# Designing a minibinder against Magnetococcales acylphosphatase

The target is acylphosphatase from Magnetococcales: MTQDLLLHKRLVVVGRVQGVYYRVSTQQEAEKLGVRGWVKNRPDGAVEIEVHGSPSSVAALVAWCQHGPPGARVESVTSDDCPAVEYPDFQIIRP

The starting minibinder: SPEEEFKRKFEALIRIAEDLIKRFKKEGVPKKIVNVGEENFKYNIEKGKEASKKGKEHRLLAIDEFRDAIRIYAEALRRRR

Structure prediction before any mutation:
Amino acid sequence: MTQDLLLHKRLVVVGRVQGVYYRVSTQQEAEKLGVRGWVKNRPDGAVEIEVHGSPSSVAALVAWCQHGPPGARVESVTSDDCPAVEYPDFQIIRP
Amino acid sequence: SPEEEFKRKFEALIRIAEDLIKRFKKEGVPKKIVNVGEENFKYNIEKGKEASKKGKEHRLLAIDEFRDAIRIYAEALRRRR
Repeated sequence: MTQDLLLHKRLVVVGRVQGVYYRVSTQQEAEKLGVRGWVKNRPDGAVEIEVHGSPSSVAALVAWCQHGPPGARVESVTSDDCPAVEYPDFQIIRP
Repeated sequence: SPEEEFKRKFEALIRIAEDLIKRFKKEGVPKKIVNVGEENFKYNIEKGKEASKKGKEHRLLAIDEFRDAIRIYAEALRRRR
């Protein structure tokens, strides 16, 4: 029962977060944590992430997003619930 | 070939980045900001060289990242005018 309880979140990361390999680093961290979903760059400069996983794995990824890779300067991370979707892995979405 | 196309695009991005750093220095952008830009461009160059050995998806991502880095610093320079 409890193993079927997943969180489904949409994150928006604002700051100096594009052109610093944020998407690649997010994918690597998600893979380590077993989080499924995707990450993409938005035209307004933010990074948008959809995360699906256990409460602990999602919390860990969200915490990592506060800092990102060394070249990033994260100003804010917002998190909202999103519809449950099953993804086979964690993908980088290109424009 | 795809590898030749990547090389052309990547080398063009290097030239654009070098010109942008030159313009930052000419415009009197604080050295702290210039240094951050230079380090980020060097990182993108290093990663692009690694990406050339890893296949198409890595090459496309390297181009995307470097273009974004250049765009961000070009926008910063424009705002100082």

However plausible they look, all structures and binding effects here are computed, not measured.

## Y43→M

Q: What does Y43→M, in the binder's second helix, do to the starting design?

A: It ranks far better and becomes the template, the design that later swaps build on. Tyrosine rests against target Y21 alone, while methionine reaches both V20 and Y21. A flexible, nonpolar chain probably fits this hydrophobic patch more closely than a rigid ring.

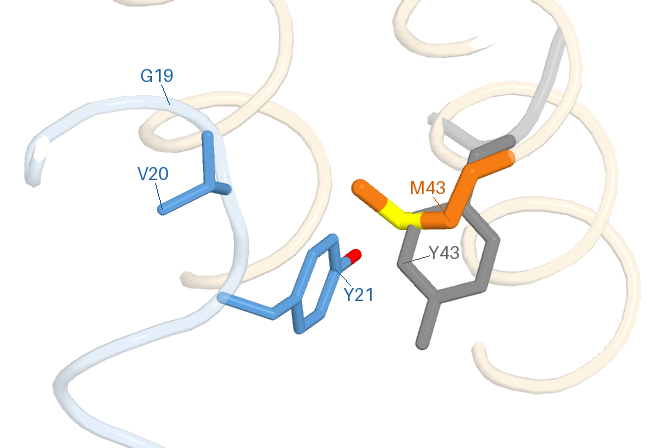
Y43→M beside target G19, V20 and Y21, with the old side chain gray, the new one orange and target residues blue. The close-ups each come from a single predicted structure, whose polar contacts are dashed; the text goes by what most predictions agree on, which may be fewer bonds.

## E65→A

Q: How does E65→A fare in the third helix?

A: This candidate is expected to be a much weaker binder. E65 hydrogen-bonds to the target's loop backbone at G19, V20 and Y21, lies against Y21 and forms a salt bridge with R23. Alanine has no carboxylate for those polar bonds, and no reliable binding pose emerges. The template keeps E65.

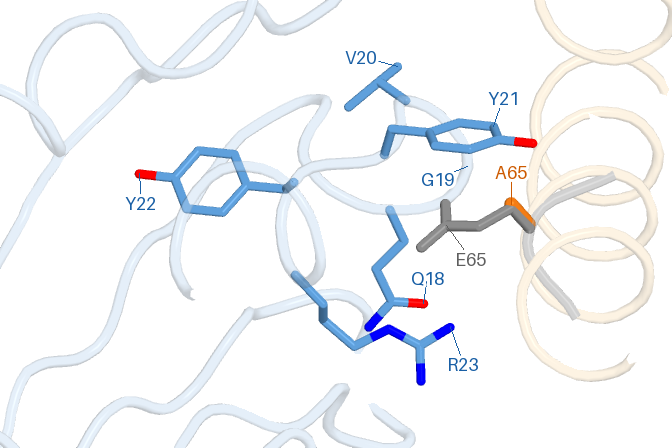
E65→A with target residues Q18 through R23.

## V36→E

Q: What comes of V36→E in the second helix?

A: It ranks better, and E36 joins M43 in the template. Valine only grazes target R16, whereas glutamate forms salt bridges with the target's R16 and R73. The gain likely comes from placing a negative charge within reach of these arginines.

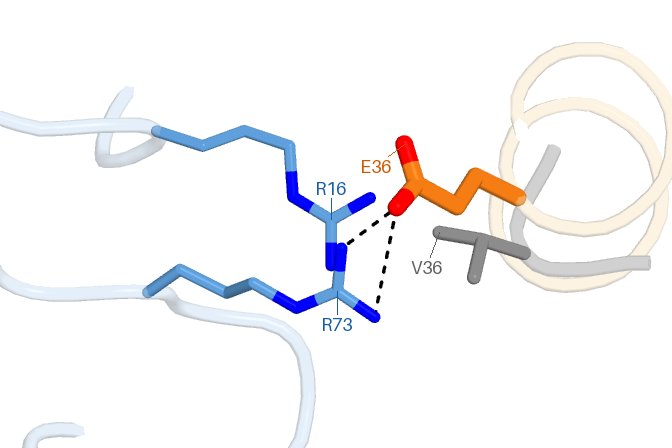
V36→E with target R16 and R73.

## K47→M

Q: And K47→M, farther along that helix?

A: The ranking is about level, so K47 stays. Both side chains lean on target Y21, which suggests that the contact depends on lysine's hydrocarbon stem more than its charged tip.

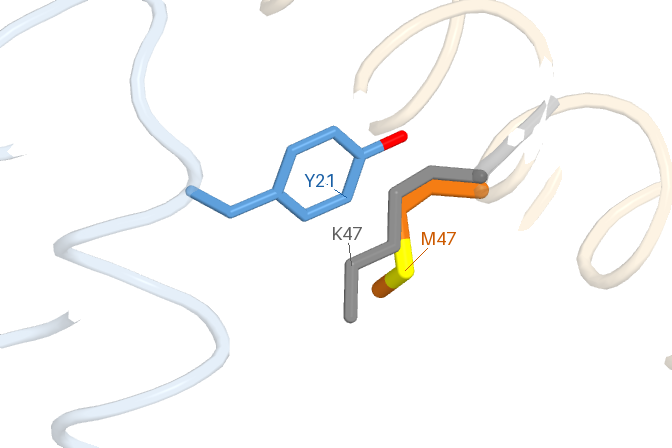
K47→M next to target Y21.

## E39→R

Q: What happens with E39→R, a charge reversal in the second helix?

A: The candidate ranks about the same, and the template is unchanged. Neither residue makes lasting contact with the target, which may be why the charge matters so little.

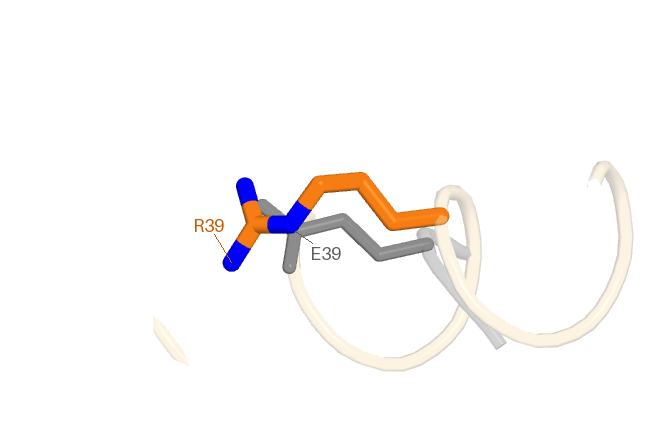
E39→R, with no target residue near enough to draw.

## N40→Y

Q: How does the neighboring swap N40→Y turn out?

A: It ranks far worse, so N40 remains. Asparagine hydrogen-bonds to the backbone of target G19. Tyrosine bonds to the Q18 backbone instead and presses on G19 and V20, while binder M43 loses target Y21 and binder Y73 loses its hydrogen bond to target R16. The ring seems too bulky to fit without disturbing other contacts.

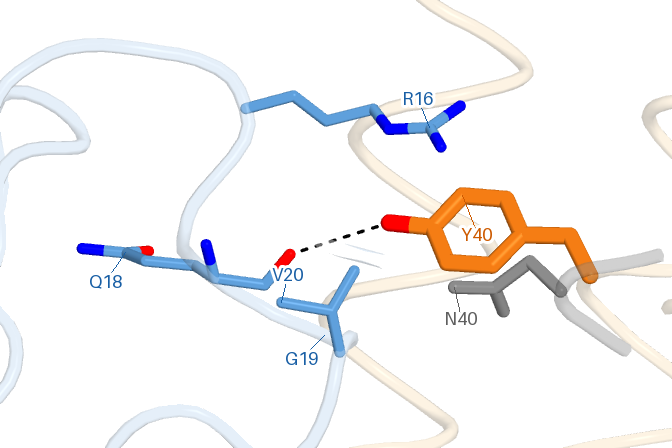
N40→Y with target R16, Q18, G19 and V20.

## D68→E

Q: What does D68→E, which adds one carbon, do in the third helix?

A: The result is expected to be a weaker binder, and the swap is dropped. Aspartate hydrogen-bonds to N41 on a target strand. Glutamate trades that bond for a contact with G19, and binder R71 loses its hydrogen bond to target Q18. With the charge unchanged, length is the likely problem.

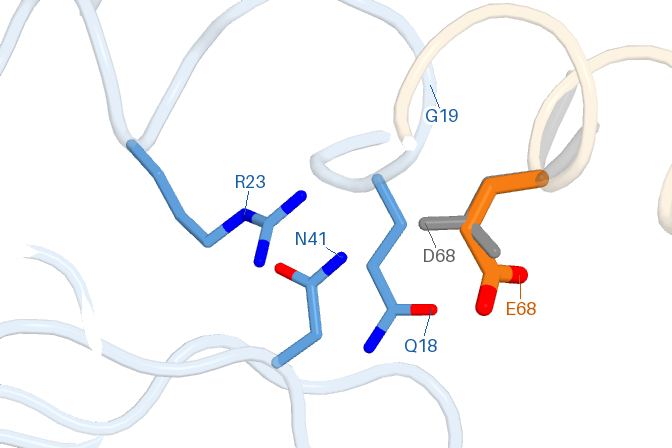
D68→E with target Q18, G19, R23 and N41.

## L61→K

Q: Where does L61→K, also in the third helix, land?

A: It ranks far worse than the template and is set aside. Leucine nestles against target I92 and R94, but lysine finds no stable partner. The binder shifts, and its Y73 loses the bond to target R16. Repulsion from R94 may add to the cost of the lost packing.

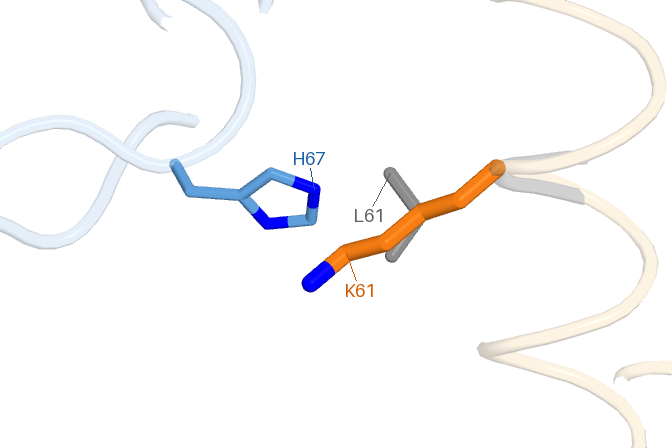
L61→K with target H67, the old binder overlaid on the new pose.

## E65→Q

Q: How does E65→Q, from acid to amide, compare?

A: Predicted binding is much weaker, so E65 stays. Glutamine still touches target Y21 but loses the backbone hydrogen bonds and the R23 salt bridge. Binder D64 also switches from target R94 to R23. Since the two side chains are nearly the same shape, the charged carboxylate appears to matter.

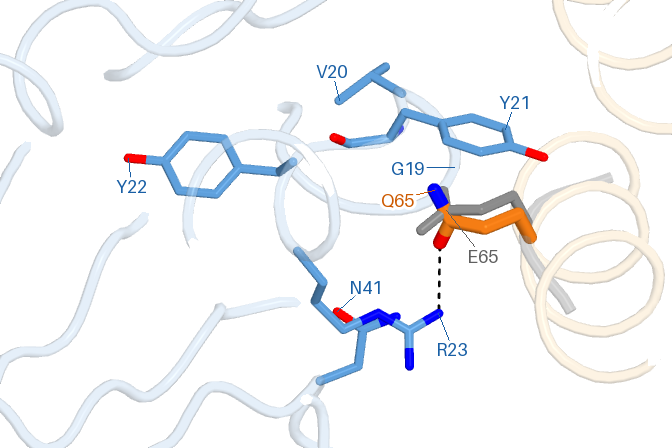
E65→Q with target G19 through R23, and N41.

## E65→D

Q: What about E65→D, which keeps the charge on a shorter chain?

A: This candidate ranks far worse and is not kept. Aspartate retains the salt bridge to target R23, which binder D64 now also engages, and it touches G19 and Y21. Of the backbone hydrogen bonds, however, only the one to Y21 survives. Glutamate's reach seems necessary to engage the whole loop.

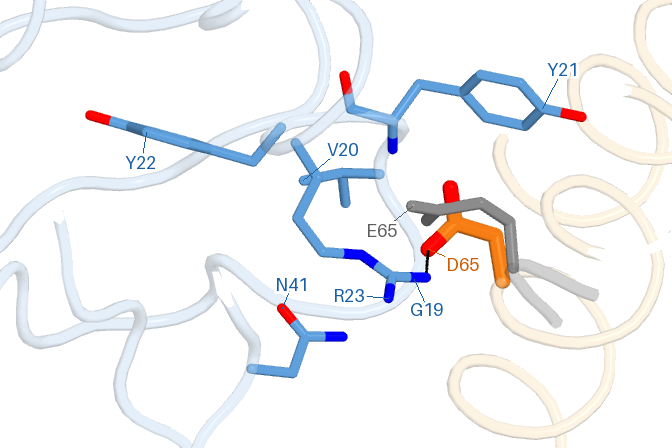
E65→D with target G19 through R23, and N41.

## L61→N

Q: What does the small polar swap L61→N bring?

A: It is expected to be a stronger binder, so N61 enters the template alongside E36 and M43. Where leucine packs against target I92 and R94, asparagine sits against V24 and hydrogen-bonds to R94. Binder D68 also gains a salt bridge with target R23. These new polar contacts plausibly outweigh the loss of leucine's packing and of the bond between binder Y73 and target R16.

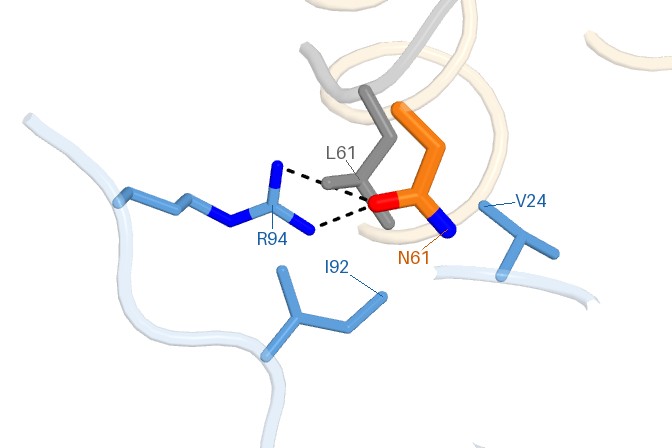
L61→N with target V24, I92 and R94.

## E65→D with N61 in place

Q: How does E65→D fare on the updated template?

A: It ranks worse, though by a smaller margin than before, and E65 is retained. Aspartate touches target G19 and Y21 and bonds to the backbone of V20 and Y21, but misses the G19 hydrogen bond and the R23 salt bridge. On both templates, the shorter acid does only part of glutamate's job.

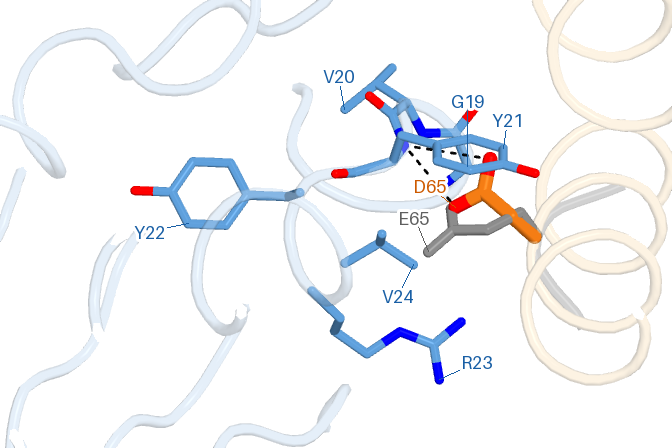
E65→D with target G19 through V24.

## E65→F

Q: What follows from the aromatic swap E65→F?

A: A much weaker binder is expected, and the template stands. Phenylalanine cannot reproduce glutamate's bonds to the target's loop backbone or R23, and the model finds no convincing pose. A large nonpolar ring is probably a poor match for so polar a site.

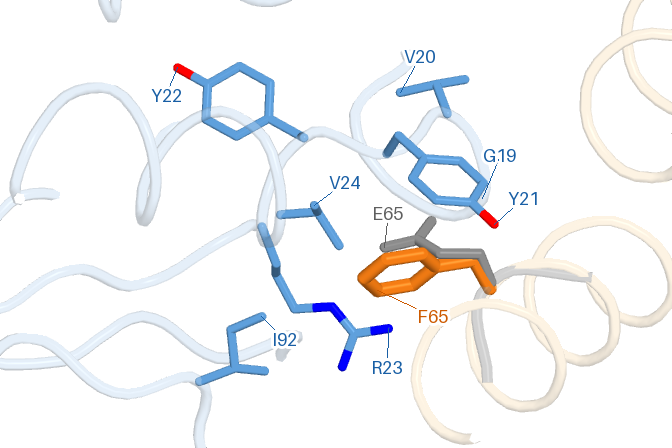
E65→F overlaid on the earlier design's pose, with target G19 through V24, and I92.

## A69→M

Q: How does A69→M play out in the third helix?

A: It ranks worse, leaving A69 in place. Both residues sit against target G19, so the larger one gains no new partner. Crowding is possible, but the contacts alone do not explain the drop.

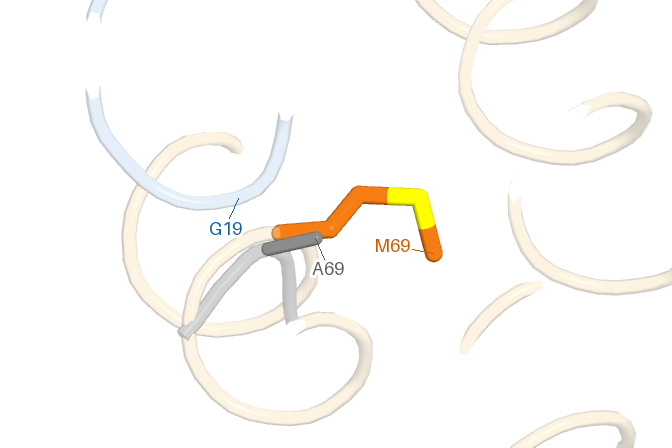
A69→M next to target G19.

## A62→V

Q: What is the effect of A62→V in the same helix?

A: The candidate is expected to be a weaker binder and is passed over. Either residue just brushes target Y21, but the second helix feels the swap: binder M43 loses target V20, and binder N44 trades its hydrogen bond to the G19 backbone for one to Y21. Valine's branched side chain may be nudging the neighboring helix.

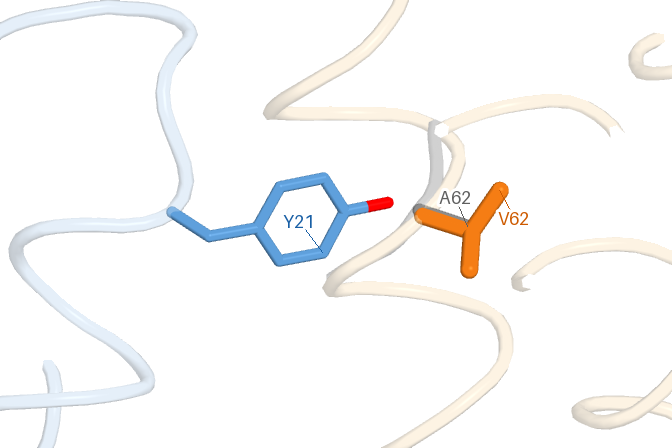
A62→V next to target Y21.

## D64→P

Q: Where does D64→P, within the third helix, rank?

A: It ranks far worse, so D64 stays. The salt bridge to target R94 disappears, proline makes only glancing contact with R23, and the binder moves on the target. Proline also tends to distort helices, so this candidate cannot separate the lost charge from backbone strain.

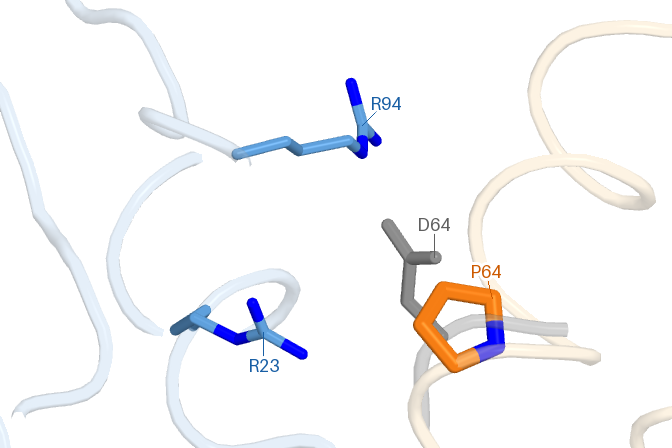
D64→P with target R23 and R94.

## D68→R

Q: What does the charge reversal D68→R do?

A: Binding is predicted to be far weaker, and the swap is discarded. In this template, D68 pairs with target R23 and hydrogen-bonds to N41. With arginine, the complex has no dependable pose, probably because a long, positive side chain both crowds the site and repels R23.

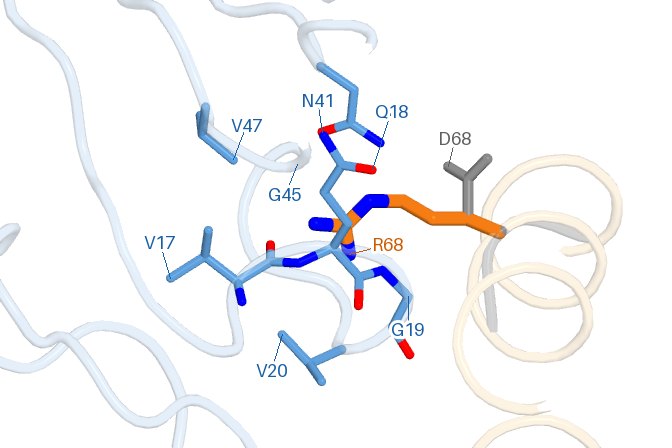
D68→R overlaid on the earlier design's pose, with target V17 through V20, N41, G45 and V47.

## D68→G

Q: And D68→G, which removes the side chain?

A: It ranks worse, so the template keeps D68. Glycine gives up the bonds to target R23 and N41 and only skims G19; it may also loosen the helix. Together with the glutamate and arginine results, this suggests that the site favors a short acid.

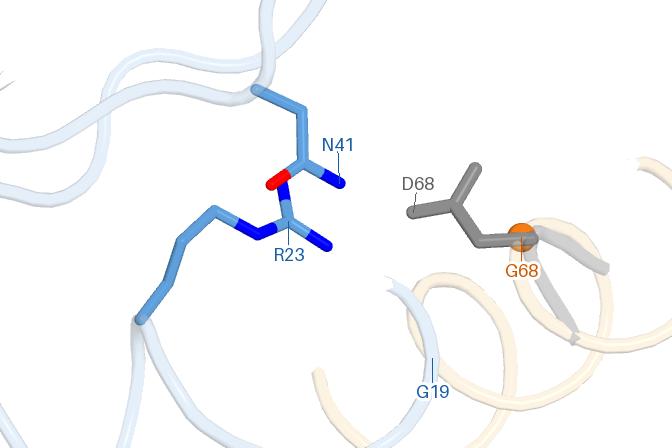
D68→G with target G19, R23 and N41.

## N61→V

Q: How does the nonpolar swap N61→V compare?

A: This candidate is expected to be a weaker binder, and N61 stays. Valine loses the hydrogen bond to target R94 and makes only faint contact with Y21 and V24. Binder Y73 regains its bond to target R16, but that apparently cannot compensate.

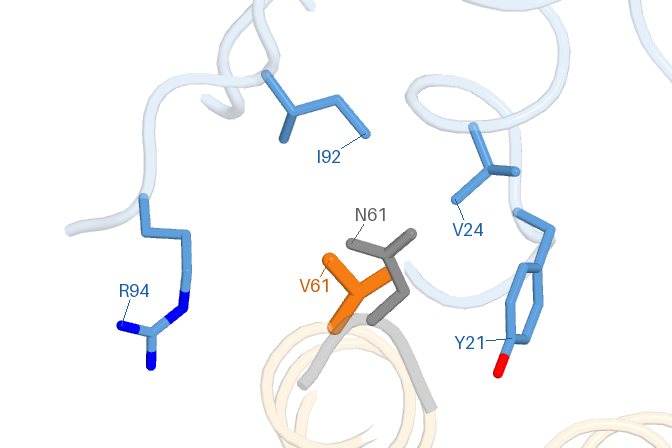
N61→V with target Y21, V24, I92 and R94.

## The best design

The best design carries V36→E/Y43→M/L61→N. It ranks far better than the start, and its interface is predicted with confidence.

Its sequence: SPEEEFKRKFEALIRIAEDLIKRFKKEGVPKKIVNEGEENFKMNIEKGKEASKKGKEHRLNAIDEFRDAIRIYAEALRRRR

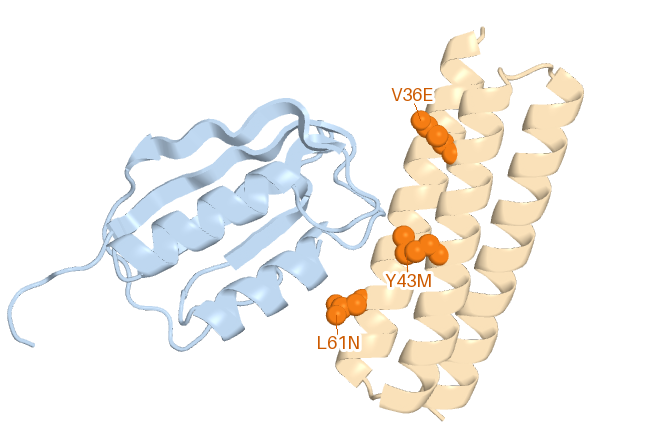
The final complex, with the target pale blue, the binder pale orange and the side chains that differ from the start as orange spheres.

## What this target wants from a binder

The predictions favor a binder that grips the backbone of the target's G19–Y21 loop. Binder E65 is central, with both the charge and the length to bond along that loop and pair with target R23. Alanine, glutamine, aspartate and phenylalanine all fall short there. Binder N40 and N44 add compact amides that bond to the G19 backbone.

Around the loop, the target's arginines favor acidic partners on the binder: E36 for R16, D64 for R94, and the short D68 for R23 and nearby N41. At binder position 61, asparagine, which bonds to target R94, is preferred to leucine, valine or lysine.

Flexible hydrocarbon chains suit the target's V20 and Y21, with methionine favored at binder position 43 and either lysine or methionine at 47. Binder R71 and I72 meet target Q18, though neither is tested by a swap.

The predictions argue against extra bulk at binder positions 40, 62 and 69, positive charge at 61 or 68, and proline at 64.